Researcher: The target is a protein-tyrosine-phosphatase from unclassified Elusimicrobiota: MNILFICTGNTCRSVIAEELAKKYFSGYEDIKIKSCGIASSTAFSTPEIVLELMKKENIEFKGHISTPVTKKLMDEAGIILVMDKNHMEYIRYNFPRAEKKTYLLKSYVKLREGSPVLPDMDISDPIGGTEEVYTECFDEIKECIIKLVDKVIMENPNEPQKDRF

The starting nanobody, numbered sequentially, is: QVQLQESGGGSVQPGGSLTLSCAASGYTRGLYLMGWFRQAPGKENEGVAAIRLVSGEATYADSVKGRFTISRDNAKDTVYLRMNSLKPEDTAIYYCASKKYNPGQRGGFNYWGQGTQVTVSS

In silico complex, binder last:
């Protein structure tokens, strides 16, 4: 399964999500992780505070080249996870065929099976904020990624329904 | 491919405590759920407690809530069941079981231990 994370610049939120997901999905070899941005530019790099947070998490971050969203990335993705409603609206308008596999990350991990309504829950852009704002964003994404692993593994279509606890 | 070894069973008086351990060995990559089942003489196997290995979220049977605690040590591939306020009704063989993620294969509790006896009697 290919999981694609999307934010605006592909320098902060979606990079954090990608690196944390690579770490927490490492035991599940058929799960592949990528990220991209709806307004990517090579003029911007991942903020130094994010590098420090990744180091504290024992993530060896080798750098990241901002990657624009493409039809190929969207088509190859099994699930697409965006950070806020502006990203969602961009996907609905520019990639309507992908809408049914695109979710807000924070809402997706809180959704119970059979829930009729997804709440709109944004992960706010930390760019321009204090060190505390970046740390809160990182920790919020981390909690989402941990829940995402359980959700993806537990919702595997090959899992027998009779073995539920 | 995965072996589960229970330990910590034994006999105690009502109100006593025991802690069961289950160590996983072999090819443990992809284990995502571990838990305990029990079977009393003449009864069906029932779920007792389980823990999600990534998140640490635990679930319990109603009959053991507030008395039993499941925990994990992922570095040792081991889960523990701390059983307090034991009752004669808790007398059973306790089995460790695990779920492993297998792409393209059916999930579910794929691996089982041989069981450890817990006896609660005066």
């Amino acid at each position: 399964m290919n999981i694609l994370f999307i934010c605006t610049g592909n320098t902060c939120r979606s990079v954090i999500a990608e690196e944390l997901a690579k770490k927490y999905f490492s035991g599940y070899e058929d799960i592949k992780i990528k990220s991209c941005g709806i307004a990517s530019s090579t003029a911007f790099s991942t903020p130094e505070i994010v590098l420090e947070l990744m180091k504290k998490e024992n993530i060896e971050f080798k750098g990241h080249i901002s990657t624009p969203v493409t039809k190929k990335l969207m088509d190859e993705a099994g699930i697409i996870l965006v950070m806020d409603k502006n990203h969602m609206e961009y996907i609905r308008y520019n990639f309507p065929r992908a809408e049914k596999k695109t979710y807000l990350l924070k809402s997706y991990v809180k959704l119970r099976e059979g829930s009729p309504v997804l709440p709109d829950m944004d992960i706010s852009d930390p760019i321009g904020g204090t060190e505390e704002v970046y740390t809160e964003c990182f920790d919020e994404i981390k909690e989402c990624i941990i829940k995402l692993v359980d959700k993806v593994i537990m919702e595997n279509p090959n899992e027998p329904q009779k073995d539920r606890f | 491919q995965v072996q589960l070894q229970e330990s910590g069973g034994g006999s105690v008086q009502p109100g006593g405590s025991l802690t069961l351990s289950c160590a996983a060995s072999g090819y443990t990559r992809g284990l995502y759920l571990m838990g305990w089942f029990r079977q009393a003489p003449g009864k069906e196997n029932e779920g007792v407690a389980a823990i999600r290995l990534v998140s640490g979220e635990a679930t319990y049977a109603d009959s053991v809530k507030g008395r039993f605690t499941i925990s994990r040590d992922n570095a040792k591939d081991t889960v523990y069941l701390r059983m307090n306020s034991l009752k004669p009704e808790d007398t059973a063989i306790y089995y460790c079981a695990s779920k492993k993620y297998n792409p393209g294969q059916r999930g579910g509790f794929n691996y089982w231990g041989q069981g450890t006896q817990v006896t609660v009697s005066s």

Modeller: Every structure and outcome here is a prediction, with no measurement behind it.

Researcher: In the binder's CDR1, Y32 packs against target Y28, I153 and M154 and hydrogen-bonds to E159. What does Y32V do?

Modeller: It is predicted to diminish binding, so the starting design stays. No reliable pose emerges, probably because valine has neither the ring's broad surface nor its hydroxyl.

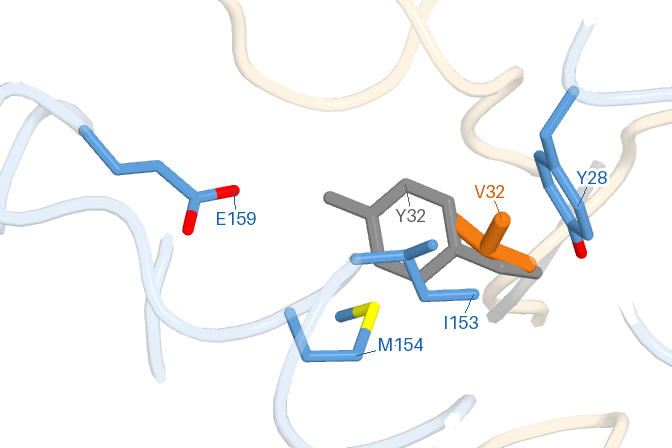
Y32V beside target Y28, I153, M154 and E159, with the old side chain gray, the new one orange and the target's residues blue. These views use one predicted model apiece and draw its polar contacts as dashes; the text goes by what most predictions agree on, which may be fewer bonds.

Researcher: How about L33I/R52L? Binder L33 has no steady contact, while R52 in CDR2 rests against target D150 and M154.

Modeller: Predicted affinity is higher, making this the best design so far. L52 keeps both contacts, and I33 gains none. The pose shifts: the backbones of binder G30 and L31 hydrogen-bond to target G27 and Y28, binder V54 reaches Y28, and binder Y101 leaves target D30. Leucine may suit the greasy methionine, but neither replacement can be credited alone.

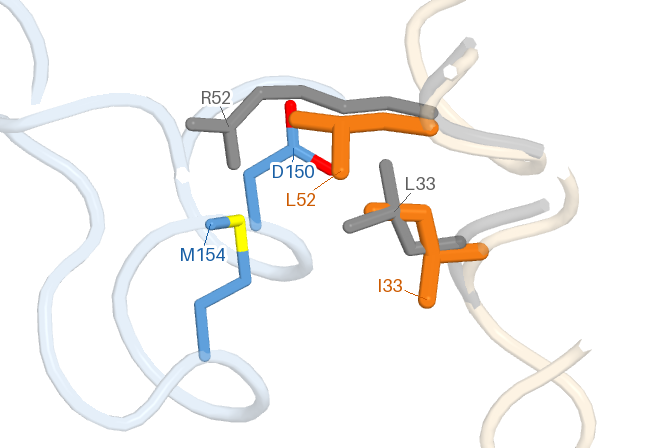
L33I/R52L with target D150 and M154.

Researcher: Building on that, what about V54L? This CDR2 valine touches target Y28 and V149.

Modeller: Predicted affinity drops, and the model cannot place the binder confidently. Leucine is also hydrophobic, so its extra length or different branching may be the difficulty.

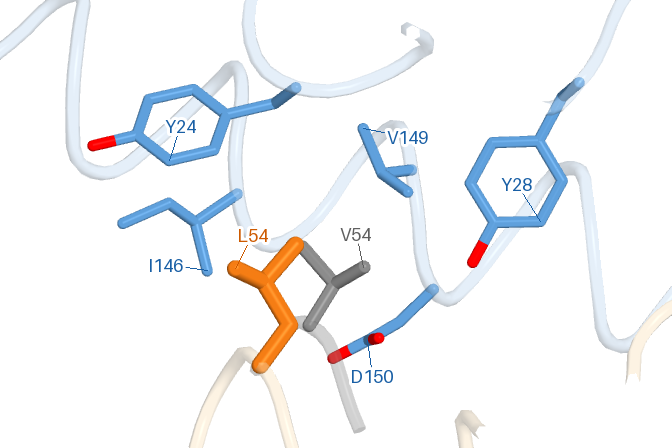
V54L among target Y24, Y28, I146, V149 and D150.

Researcher: Next door, binder S55 hydrogen-bonds to target D150. What happens with S55G?

Modeller: That is predicted to diminish binding sharply, leaving no dependable pose. Glycine has no hydroxyl to offer the carboxylate and may also loosen the loop.

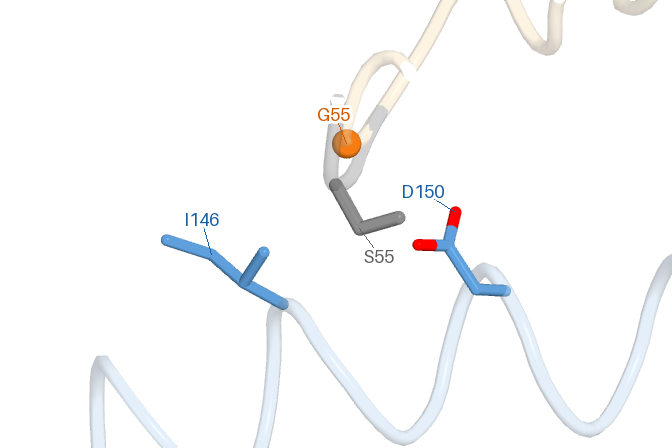
S55G near target I146 and D150.

Researcher: And S55G/G107T, changing that same serine along with a CDR3 glycine that grazes target E155?

Modeller: Predicted affinity is again far lower, with the placement uncertain. The serine's loss could account for this, and threonine does not compensate.

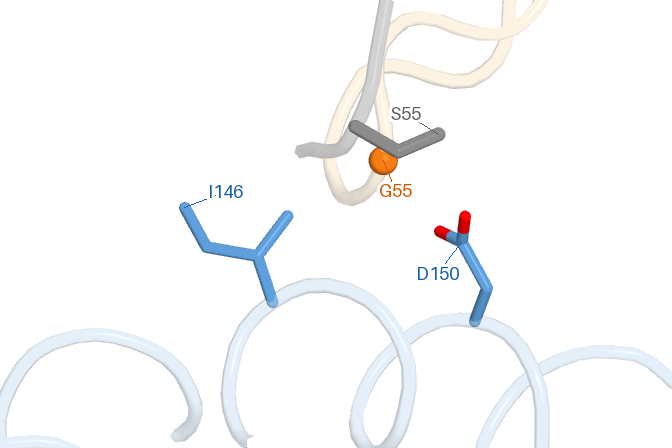
S55G near target I146 and D150, with the variant overlaid on the earlier design's pose.

Researcher: What does G107T do alone, given the glycine's faint contact with target E155?

Modeller: Predicted binding is essentially unchanged, so we keep glycine. T107 only brushes target N156 and E159, and binder P103 picks up target E29. This pose seems to have room for threonine but little use for it.

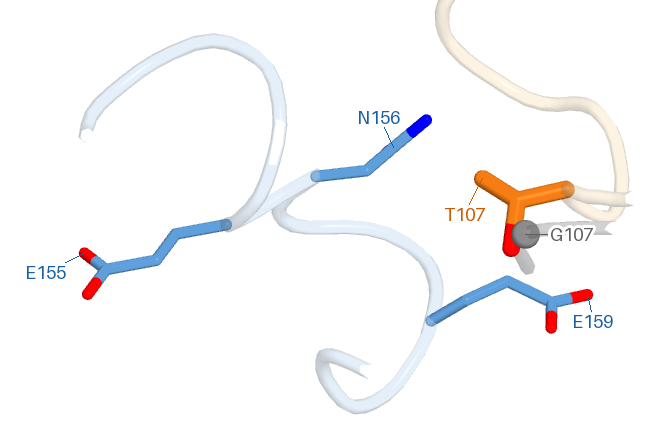
G107T with target E155, N156 and E159.

Researcher: Binder T59 in CDR2 only skims target K162. How does T59L fare?

Modeller: The model predicts much lower affinity and finds no convincing pose. So light a contact does not explain that. Threonine's branched shape might support the binder's own strand.

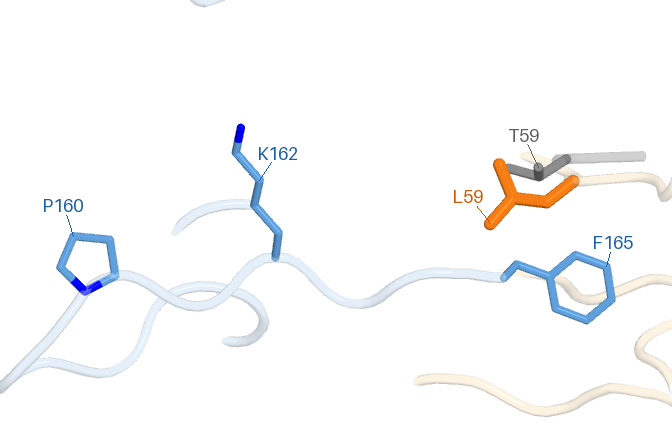
T59L near target P160, K162 and F165.

Researcher: Consider L52G/N110V. Binder L52 lies against target D150 and M154, and N110 in CDR3 has no stable contact.

Modeller: Together they are predicted to diminish binding greatly, and the pose becomes unreliable. Stripping away the leucine's packing is a plausible cause, though this pair cannot separate the two effects.

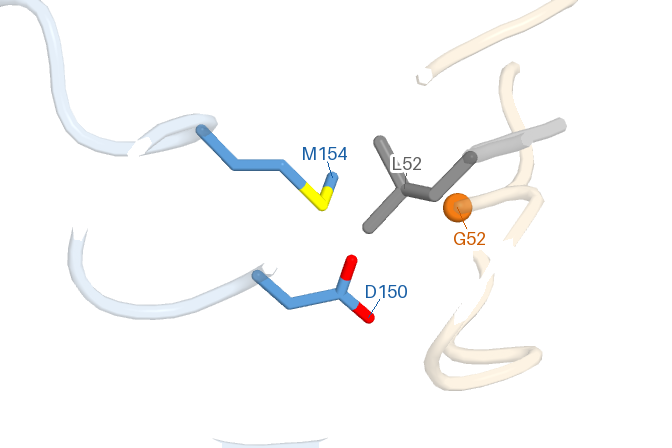
L52G beside target D150 and M154.

Researcher: What if L52V puts a smaller hydrophobic side chain against target D150 and M154?

Modeller: Predicted affinity falls steeply, without a trustworthy pose. Since arginine and leucine both reach those residues, length may matter more here than hydrophobicity alone.

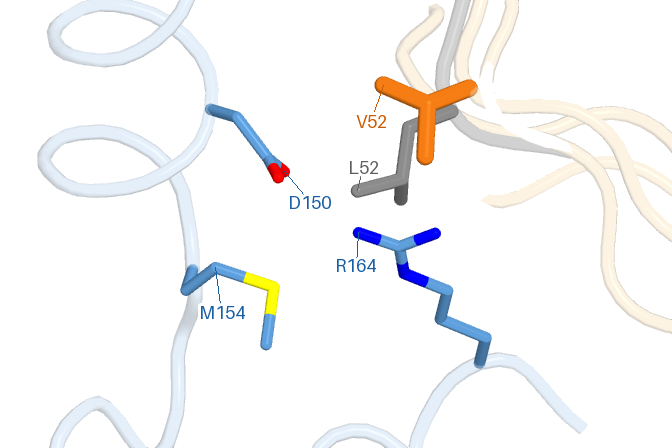
L52V with target D150, M154 and R164.

Researcher: Then V54L/Q105R? Binder V54 contacts target Y28 and V149, while Q105 in CDR3 holds nothing steadily.

Modeller: Predicted affinity is lower, so L33I/R52L remains the best design so far. L54 sits against target Y24, I146 and V149, and R105 finds no partner. Binder Y101 regains target D30, but the backbone hydrogen bonds from binder G30 and L31 disappear. The bulkier leucine may nudge CDR1 out of place.

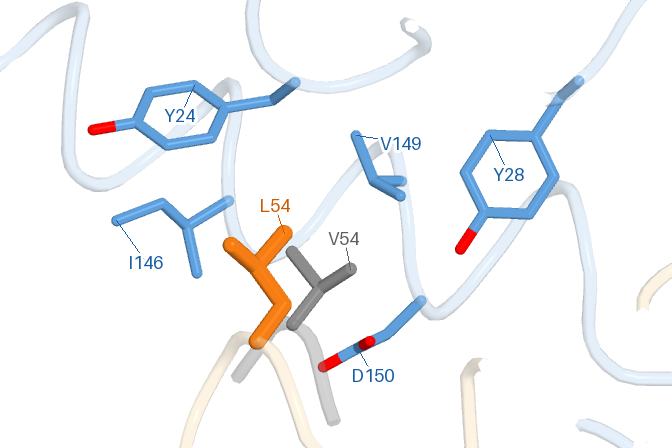
V54L surrounded by target Y24, Y28, I146, V149 and D150.

Researcher: In CDR1, binder L31 hydrogen-bonds through its backbone to target Y28. What comes of L31Y?

Modeller: It is predicted to diminish binding substantially, with no clear placement. Tyrosine has the same backbone, so the likelier issue is fitting its ring into this space.

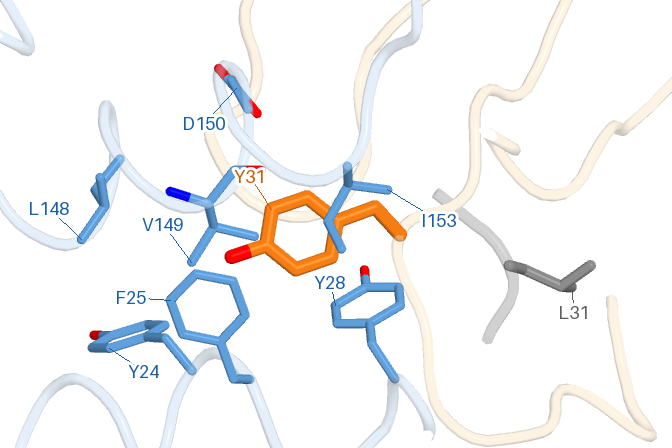
L31Y near target Y24, F25, Y28, V149 and I153, with the variant overlaid on the earlier design's pose.

Researcher: And Y27F/L31H? Binder Y27 just brushes target E29, and L31 has that backbone bond to target Y28.

Modeller: Here too predicted affinity is far lower and the pose unresolved. That fits a poor tolerance for rings at position 31, although Y27F may contribute.

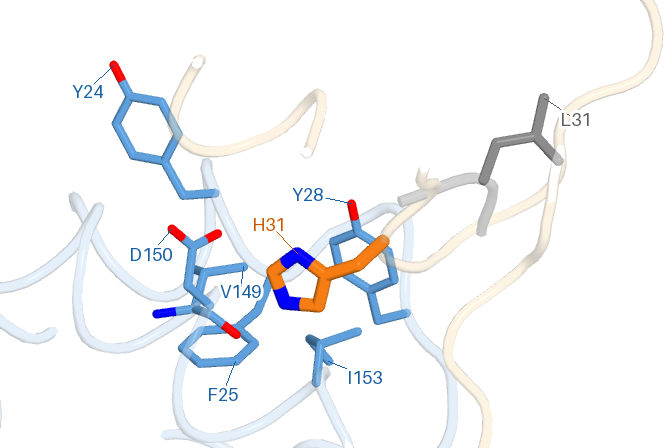
L31H near target Y24, F25, Y28, V149 and I153, with the variant overlaid on the earlier design's pose.

Researcher: What about N110V by itself, where the binder's asparagine has no steady target contact?

Modeller: It is predicted to boost binding greatly, and L33I/R52L/N110V becomes the best design so far. V110 has no steady contact either, but the pose shifts. Binder R29 hydrogen-bonds to target S26, and binder Y32 packs against and hydrogen-bonds to target E159. The backbone bonds from binder G30 and L31 go, as does the contact of L52 with target D150. The effect looks indirect, perhaps through valine reshaping the base of CDR3.

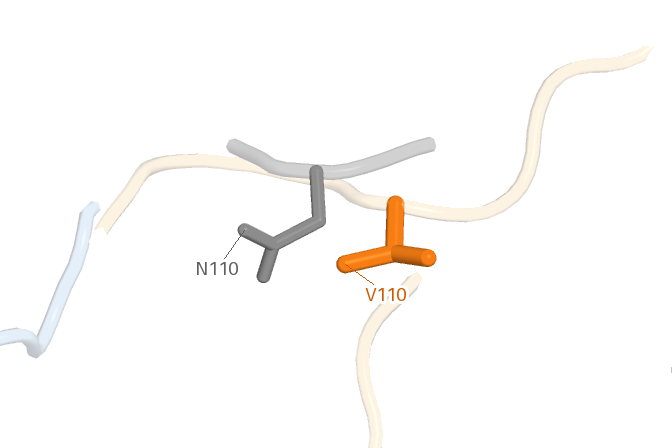
N110V, with no target residue near enough to be drawn.

Researcher: From there, how does V54L/G107T do? Binder V54 now nestles against target Y24, I146 and V149, and G107 lightly touches target N158 and P160.

Modeller: Predicted affinity is much lower. L54 keeps those neighbours, and the T107 backbone hydrogen-bonds to target E155. The pose moves, forming salt bridges from binder E57 to target R164 and from binder K99 to target E155. However, binder R29 and Y32 lose target S26 and E159, which apparently matters more.

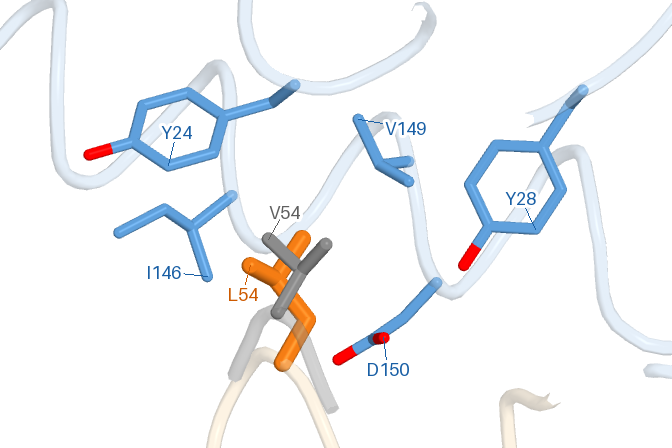
V54L against target Y24, Y28, I146, V149 and D150.

Researcher: Binder P103 in CDR3 packs against target E29, and its backbone hydrogen-bonds to target N158. What does P103N give?

Modeller: A large drop in predicted affinity. N103 instead touches and hydrogen-bonds to target D30, the binder shifts, and its R29 and Y32 again lose target S26 and E159. Proline's rigidity probably helps hold the loop in the favored arrangement.

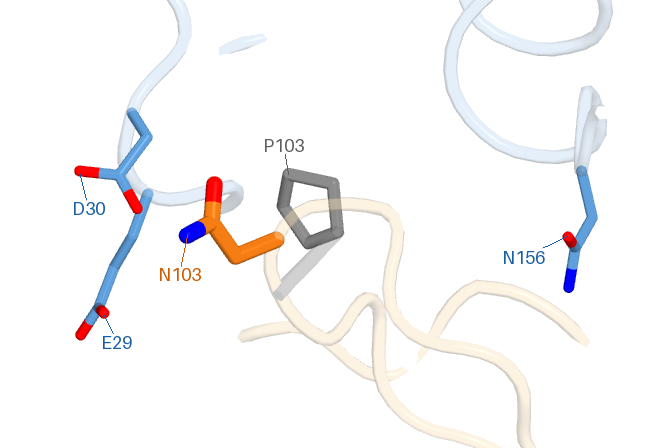
P103N with target E29, D30 and N156.

Researcher: And G107T alone in this design, where the glycine skims target N158 and P160?

Modeller: This time it is predicted to diminish binding markedly. T107 only grazes target E155. Despite some new contacts elsewhere, binder R29 loses its bond to target S26, and binder Y32 and V54 stop packing against target E159 and Y24. The replacement was neutral before N110V, so the newer pose may need glycine's small size or flexibility.

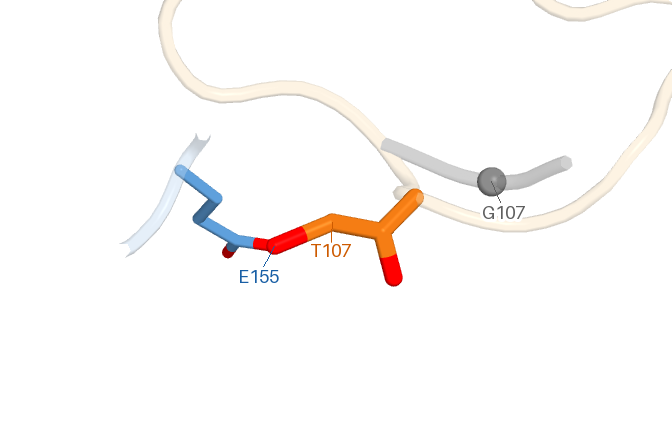
G107T beside target E155.

Researcher: Binder S55 still hydrogen-bonds to target D150. How does S55G fare in this background?

Modeller: Predicted affinity is far lower, and no pose is dependable. The hydroxyl appears important in both arrangements.

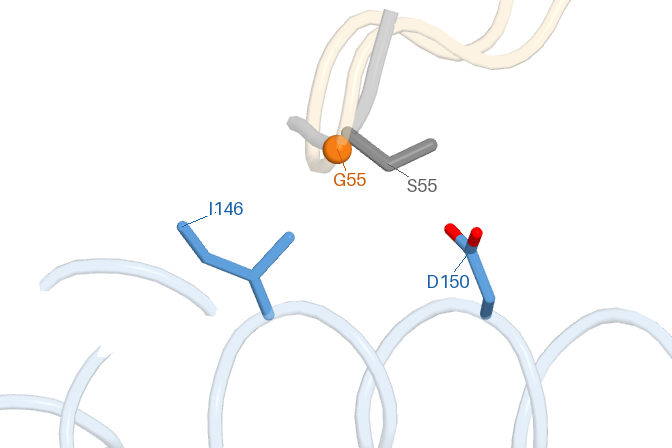
S55G near target I146 and D150, with the variant overlaid on the earlier design's pose.

Researcher: Which design is best overall?

Modeller: L33I/R52L/N110V, with much higher predicted affinity than the start and a moderately confident interface: QVQLQESGGGSVQPGGSLTLSCAASGYTRGLYIMGWFRQAPGKENEGVAAILLVSGEATYADSVKGRFTISRDNAKDTVYLRMNSLKPEDTAIYYCASKKYNPGQRGGFVYWGQGTQVTVSS

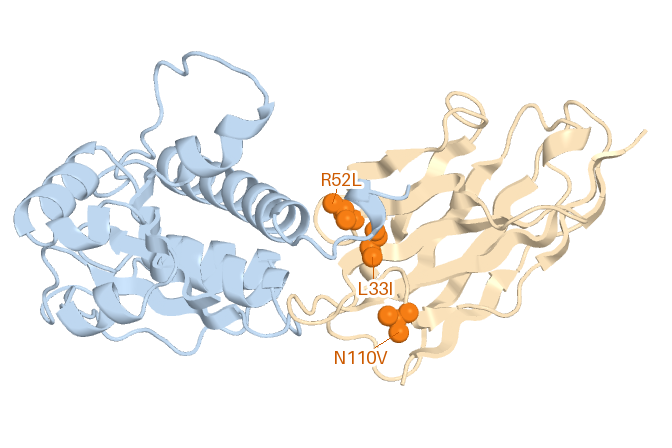
The whole final complex, with the target pale blue, the binder pale orange and side chains that differ from the start as orange spheres.

Researcher: So what does this target want from a binder?

Modeller: The predictions favor hydrophobic packing on its helices, edged by hydrogen bonds. Binder Y32 covers target Y28 and I153 and bonds to E159, compact V54 fits against target Y24, I146 and V149, and S55 offers a hydroxyl to target D150. Binder Y101 lies across target Y28, I31, V152, I153 and N156, R29 bonds to target S26, and F37, A50 and T59 meet target F165, though of these binder positions only 59 is varied.

Residues with little direct contact count too. In the binder, the predictions favor valine at 110, glycine at 107 and threonine at 59, along with a rigid proline at 103. They disfavor shrinking 32, 52 or 55, lengthening 54 to leucine, and placing rings at 31. New salt bridges or hydrogen bonds are not predicted to pay when they come at the cost of the binder's hold on target S26 and E159.